Q: What are the two sequences?

A: The target is an RNase III domain-containing protein, or possibly one domain of it: MRGQQVMERIIQRKFRNPKLLEEALIAAGADVEPPKNNKKRQGNKRLALIGDAVLRLTLVDDGILLGKTTGQCQSICSAEASNAALFQIEEQHHLAPFIQTSPAQKGHVSPITGATTVEALVGAVWLDCGRNYAHVHEIIHGLGVGESLLNDRNHTYGPQVPHEEQSRVEAGSHALT

The starting design is a 63-residue minibinder: MSRAERELTEMVKTPAGRRRLFRQLTAALRAQGFSARERAKFYRYYRKMTDAERVRHVLLIAA

Computed backbone of the complex, before any changes:
């Protein structure tokens, strides 16, 4: 596909199966081939479904490791995996020219289409890498997902450290230097 | 930021430099086989970008 190497540079992954990347970039309703035997063509929706689940898992897991409460993790997940937040990720990476949209959109990428494409790219990576969580986690962070709320130091636990770094006390938002 | 990014960032401070950056974008898209119609979509989004975004975008496409 045209633009494959550019997309791989944006995502920071060389795809083993480039057809997964190609599928991720096809918005719902953008396929020009009629369904055969009444089968539905959903574009990138199956990949987006997978990607949504993986994104939410990574946000919750990251939040717990950063000392967030379960309620905070749920709030972060809802905010950072939202269509608005994921559309902002799409815009920051300038993905729109690479997205195949329906003719009715006249080349315009709606917030829903942009967000769904980001989810689909994550889903494509998940499948292409053999469901390697550590790798997909790196890709998600490299895209910038979660940076606004996960990095909010004012919402960490007090002086107690919840894991093996018990010898280091996290001072709230205050730096002693 | 890379040396290439710094150099292009300085270049686009002038109208001539901004035109040169646009020609670099077009050359890179043509080299990849994008038609004039396909390139028009890139230009529509490019026009909405800041100069800093344009520099990074062209470096990414031309790499």
């Amino acid at each position: 596909m045209r633009g494959q190497q550019v997309m791989e540079r944006i995502i920071q992954r060389k795809f083993r199966n480039p057809k997964l990347l190609e599928e991720a970039l096809i918005a719902a309703g953008a396929d020009v081939e009629p369904p055969k035997n009444n089968k539905k063509r959903q574009g990138n929706k199956r990949l987006a479904l997978i990607g949504d689940a993986v994104l939410r898992l990574t946000l919750v897991d990251d939040g717990i490791l950063l000392g967030k409460t379960t309620g905070q993790c749920q709030s972060i997940c809802s905010a950072e995996a939202s269509n608005a937040a994921l559309f902002q990720i799409e815009e920051q990476h300038h993905l729109a020219p690479f997205i195949q949209t329906s003719p009715a959109q006249k080349g315009h990428v709606s917030p829903i289409t942009g967000a769904t494409t980001v989810e689909a790219l994550v889903g494509a990576v998940w499948l292409d890498c053999g469901r390697n969580y550590a790798h997909v986690h790196e890709i998600i962070h490299g895209l910038g997902v979660g940076e606004s709320l996960l990095n909010d130091r004012n919402h960490t636990y007090g002086p107690q450290v919840p894991h093996e770094e018990q010898s280091r006390v996290e001072a709230g938002s205050h730096a002693l230097t | 930021m890379s040396r290439a990014e710094r150099e292009l960032t300085e270049m686009v401070k002038t109208p001539a430099g901004r035109r040169r950056l646009f020609r670099q974008l077009t050359a890179a898209l043509r080299a990849q086989g994008f038609s004039a119609r396909e390139r028009a979509k890139f230009y529509r989004y490019y026009r909405k970008m800041t100069d800093a975004e344009r520099v990074r975008h062209v470096l990414l496409i031309a790499a």

All structures and outcomes here come from computation, not measurement.

Q: Where does the binder sit?

A: It covers the target's R2, G3, V6, R9 and I10 near the N-terminus, the stretch from H94 to I99, and a loop carrying G107 and V109. Each variant changes the binder and is compared with the working design, the best one so far.

Q: What happens with I61→W in helix 4 and A63→Y at the C-terminus?

A: The variant underperforms in silico by a wide margin. Binder I61 only grazes the target's V6 and R9, whereas tryptophan lies against G3, V6 and F98. Tyrosine loses most of alanine's contact with target R9, and binder F42 leaves target F98. Binder Q32 and G33 gain hydrogen bonds to the target's G3 and R2. The added bulk may disturb the fit, though neither change can be blamed alone.

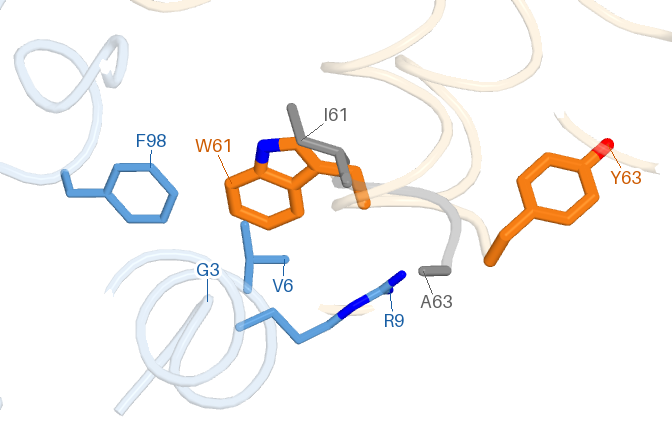
I61→W and A63→Y near target G3, V6, R9 and F98, with old side chains gray, new ones orange and target residues blue. The close-ups each come from a single predicted structure, whose polar contacts are dashed; only those that persist from model to model count as bonds in the text.

Q: And F34→P in a loop, with E53→T in helix 4?

A: This pair underperforms badly in silico. Binder F34 normally rests on the target's R2 and G3, and E53 against H94, but the variant has no reliable predicted placement. Proline removes an aromatic ring and constrains the loop, while threonine shortens the reach toward H94. Either could matter.

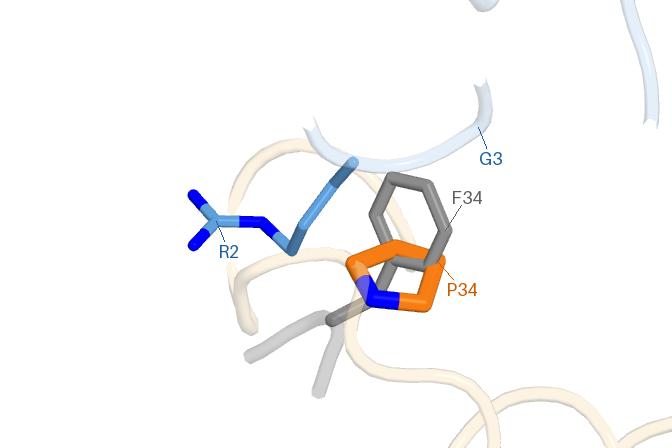
F34→P beside target R2 and G3, overlaid on the working design's pose.

Q: What about F34→M alone?

A: It also underperforms heavily in silico, with no dependable docked position. Methionine is still hydrophobic, so the target's R2 and G3 may need the broad, flat face of a ring.

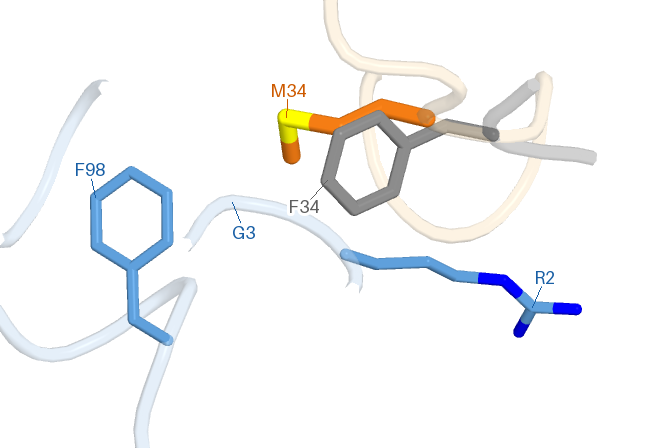
F34→M with target R2, G3 and F98.

Q: How does E38→V in helix 3 fare?

A: In silico, it underperforms severely. Binder E38 forms a salt bridge with target R2, which valine cannot do, and the complex becomes uncertain. That charge pair probably helps position the binder.

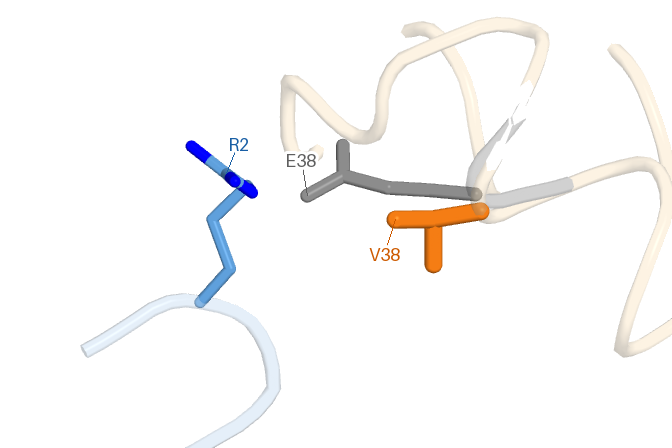
E38→V beside target R2, overlaid on the working design's pose.

Q: And L60→R in helix 4?

A: The variant greatly underperforms in silico. Binder L60 nestles against the target's V6, R9 and I10, and its backbone hydrogen-bonds to R9. With arginine, no convincing arrangement emerges. A positive charge likely suits neither the hydrophobic patch nor the neighboring target arginine.

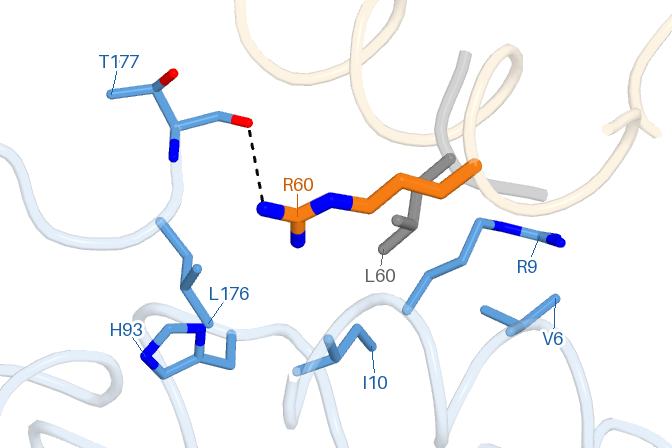
L60→R with target V6, R9, I10, H93, L176 and T177.

Q: Suppose L60→R comes with M49→D, in the loop after helix 3?

A: Together they underperform by a long way in silico, again without a trustworthy placement. Aspartate replaces a methionine that leans on target H94. Since L60→R is so damaging alone, this says little about position 49.

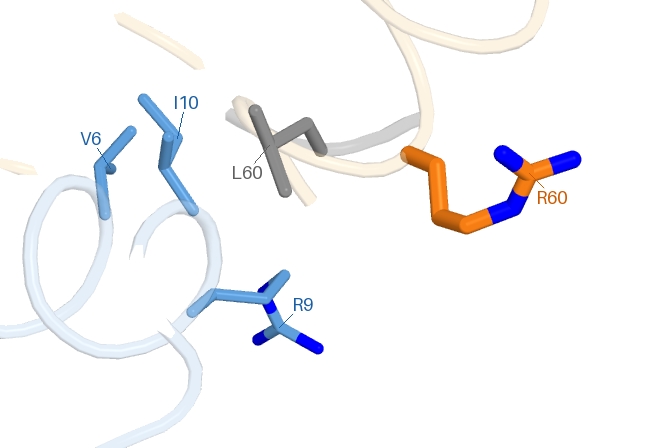
L60→R in the paired variant, with target V6, R9 and I10.

Q: What does F42→M in helix 3 do?

A: It underperforms in silico, though less drastically. Methionine touches the target's P97 and F98, as phenylalanine does. Elsewhere, binder E38 adds contact with target R2, and binder Y45 loses its hydrogen bond to target V109. A rigid ring may fit the proline and phenylalanine better than a flexible chain.

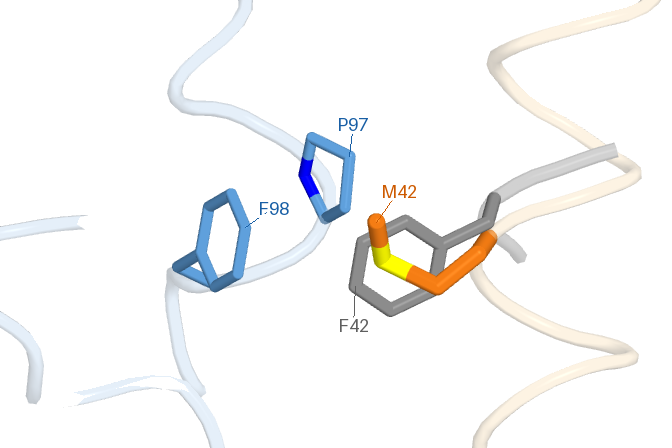
F42→M against target P97 and F98.

Q: And F34→M combined with F42→M?

A: The combination underperforms sharply in silico. The rings that meet target R2 and G3, and P97 and F98, are both gone, and the placement is unreliable, as with F34→M alone.

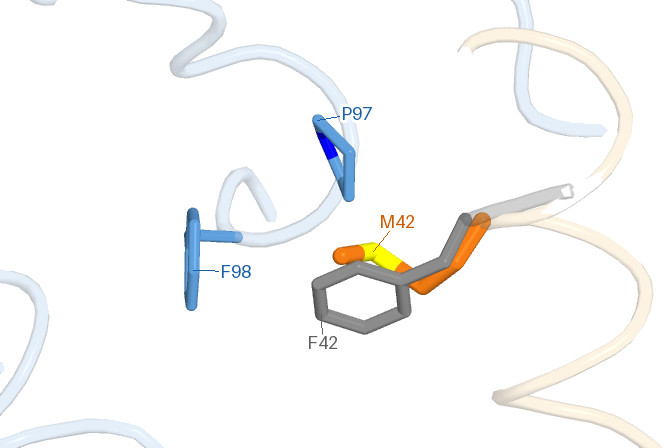
F42→M near target P97 and F98, with the paired variant overlaid on the working design's pose.

Q: What about R44→L in helix 3 with A63→V?

A: This variant underperforms by a large margin in silico. Binder R44 only brushes the target's K106 and G107, while A63 sits against R9. The variant has no clear docked position, and those modest contacts don't explain why or which change is responsible.

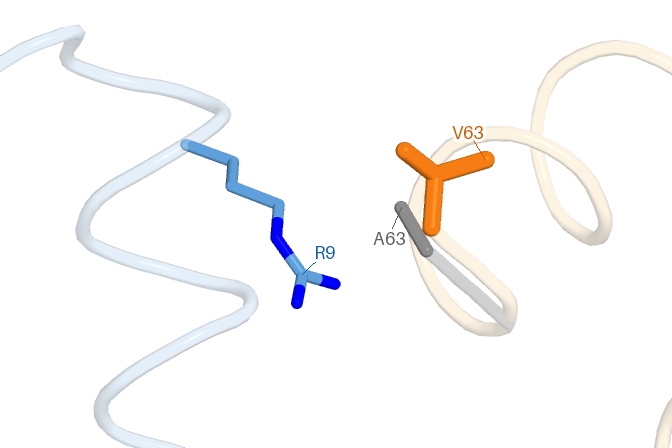
A63→V beside target R9.

Q: How does H57→W in helix 4 fare?

A: It outperforms in silico and becomes the working design. Histidine hardly reaches target H94, but tryptophan lies against both H94 and P97. Its larger ring system probably fills space there, enough to outweigh the loss of binder Y45's hydrogen bonds to the backbone of target G107 and V109.

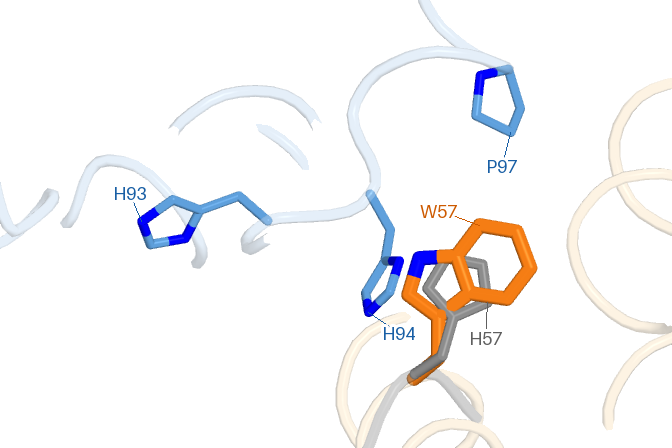
H57→W with target H93, H94 and P97.

Q: And K41→R in helix 3 with D51→L in helix 4?

A: The pair outperforms in silico, so both are carried forward. Binder K41 hydrogen-bonds to the backbone of target A96 and I99. Arginine keeps those bonds and adds P97 and G107 as backbone partners, while binder Y45 regains its bond to G107. Arginine's branched tip suits a cluster of carbonyls, but position 51, which has no lasting target contact either way, could also contribute.

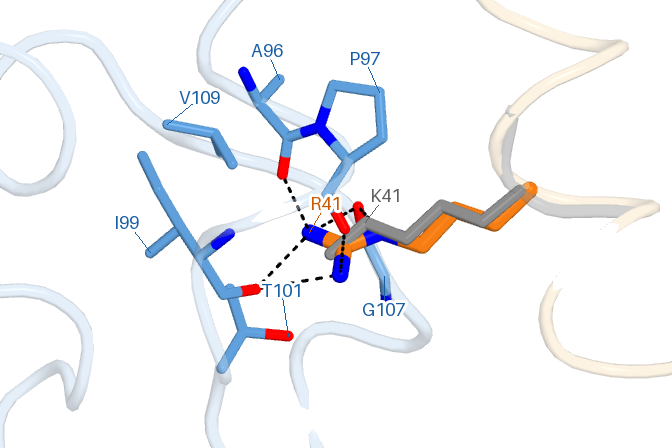
K41→R with target A96, P97, I99, T101, G107 and V109.

Q: What happens with the loop changes G33→W and F34→E?

A: They underperform markedly in silico, leaving the complex poorly defined. Binder G33 just skims target R2, and tryptophan there may crowd the loop or restrict its shape. Glutamate might pair with R2, but it removes the ring covering R2 and G3. The two effects can't be separated.

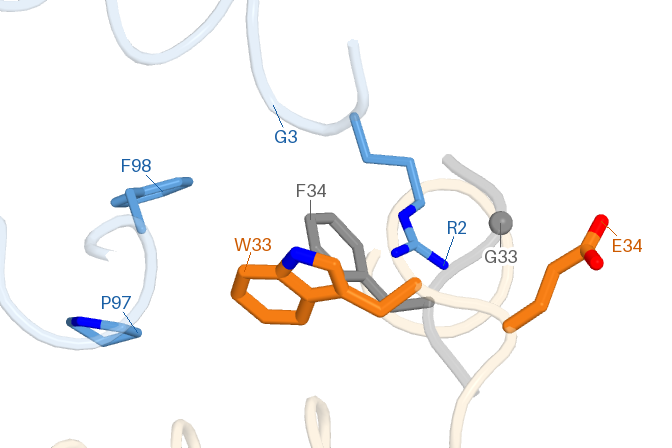
G33→W and F34→E near target R2, G3, P97 and F98, overlaid on the working design's pose.

Q: What about Y45→F in helix 3?

A: In silico, it underperforms by a wide gap. Phenylalanine keeps tyrosine's contact with target A96 and P97, but lacks the hydroxyl that bonds to G107's backbone. This suggests that a polar group is valuable here.

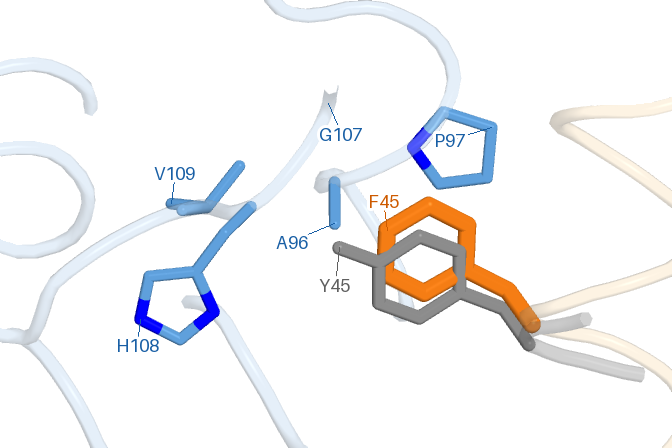
Y45→F with target A96, P97, G107, H108 and V109.

Q: And Y45→E?

A: This one outperforms in silico and is the new working design. Glutamate gives up the target's A96 and G107, but hydrogen-bonds to H94 and rests against H94 and P97. Neither the ring nor the G107 bond is essential, then. Taken with phenylalanine, the likely lesson is that this position benefits from a polar tip that can find a partner.

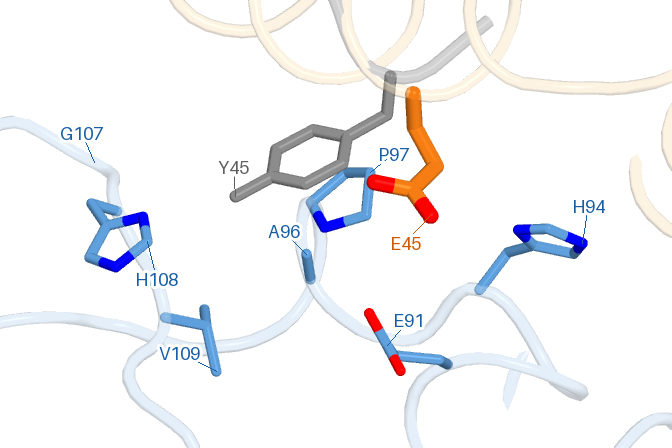
Y45→E with target E91, H94, A96, P97, G107, H108 and V109.

Q: What does E53→D in helix 4 do?

A: It performs about the same in silico, so E53 stays. In the working design, binder E53 has only a faint contact with target H94, and the shorter aspartate has no steady one. That contact seems to matter little.

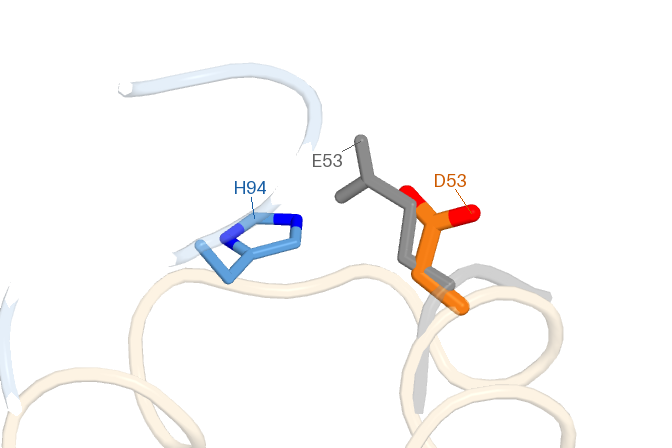
E53→D near target H94.

Q: And E38→D in helix 3 with I61→V in helix 4?

A: The variant underperforms in silico and is set aside. Aspartate keeps the salt bridge to target R2, and valine keeps the contact that I61 now makes with target V6. Binder G33 even gains a backbone hydrogen bond to R2. Both side chains are shorter, but the contacts don't account for the decline.

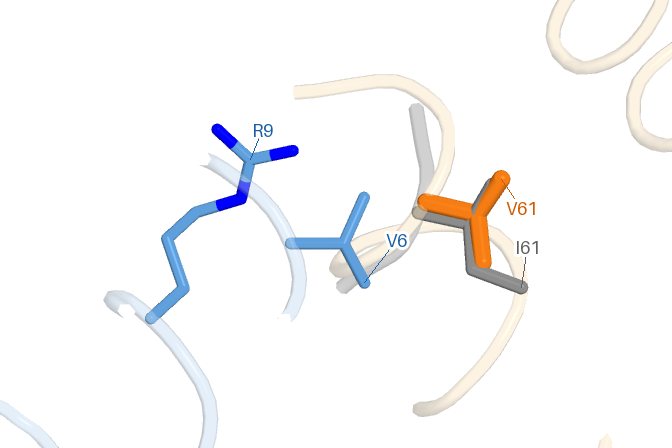
I61→V with target V6 and R9.

Q: Which design is best overall?

A: The one with K41→R, Y45→E, D51→L and H57→W. It far outperforms the start in silico, with a confidently predicted interface: MSRAERELTEMVKTPAGRRRLFRQLTAALRAQGFSARERARFYREYRKMTLAERVRWVLLIAA

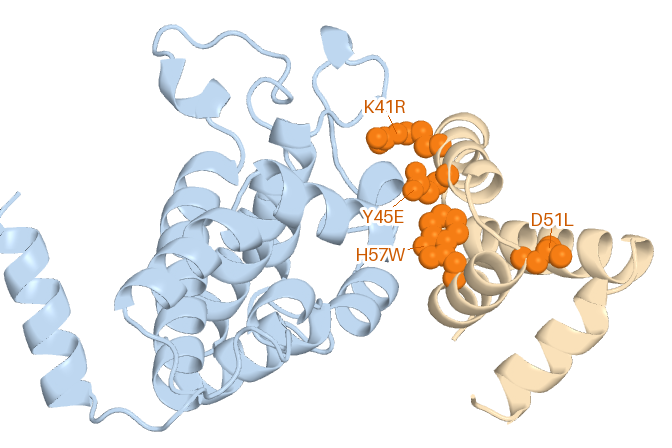
The final complex, with the target pale blue, the binder pale orange and side chains that differ from the start as orange spheres.

Q: What does this target want from a binder?

A: Near the target's N-terminus, the predictions favor phenylalanine at binder position 34 over R2 and G3, and glutamate at 38 to pair with R2. Along target V6 and R9, they favor keeping L60, I61 and A63, with the backbone of L60 hydrogen-bonded to R9.

Around target H94, P97 and F98, they favor aromatic rings at binder positions 42 and 57, and a hydrogen-bonding side chain at 45, with glutamate the best of those tried. Binder M49 also covers H94, though it is never changed alone. Arginine at 41 suits the target's backbone carbonyls, but its gain is seen only alongside L51.

The predictions argue against methionine in place of either interface phenylalanine, valine at 38, phenylalanine at 45, arginine at 60, and large rings at 61 and 63 together.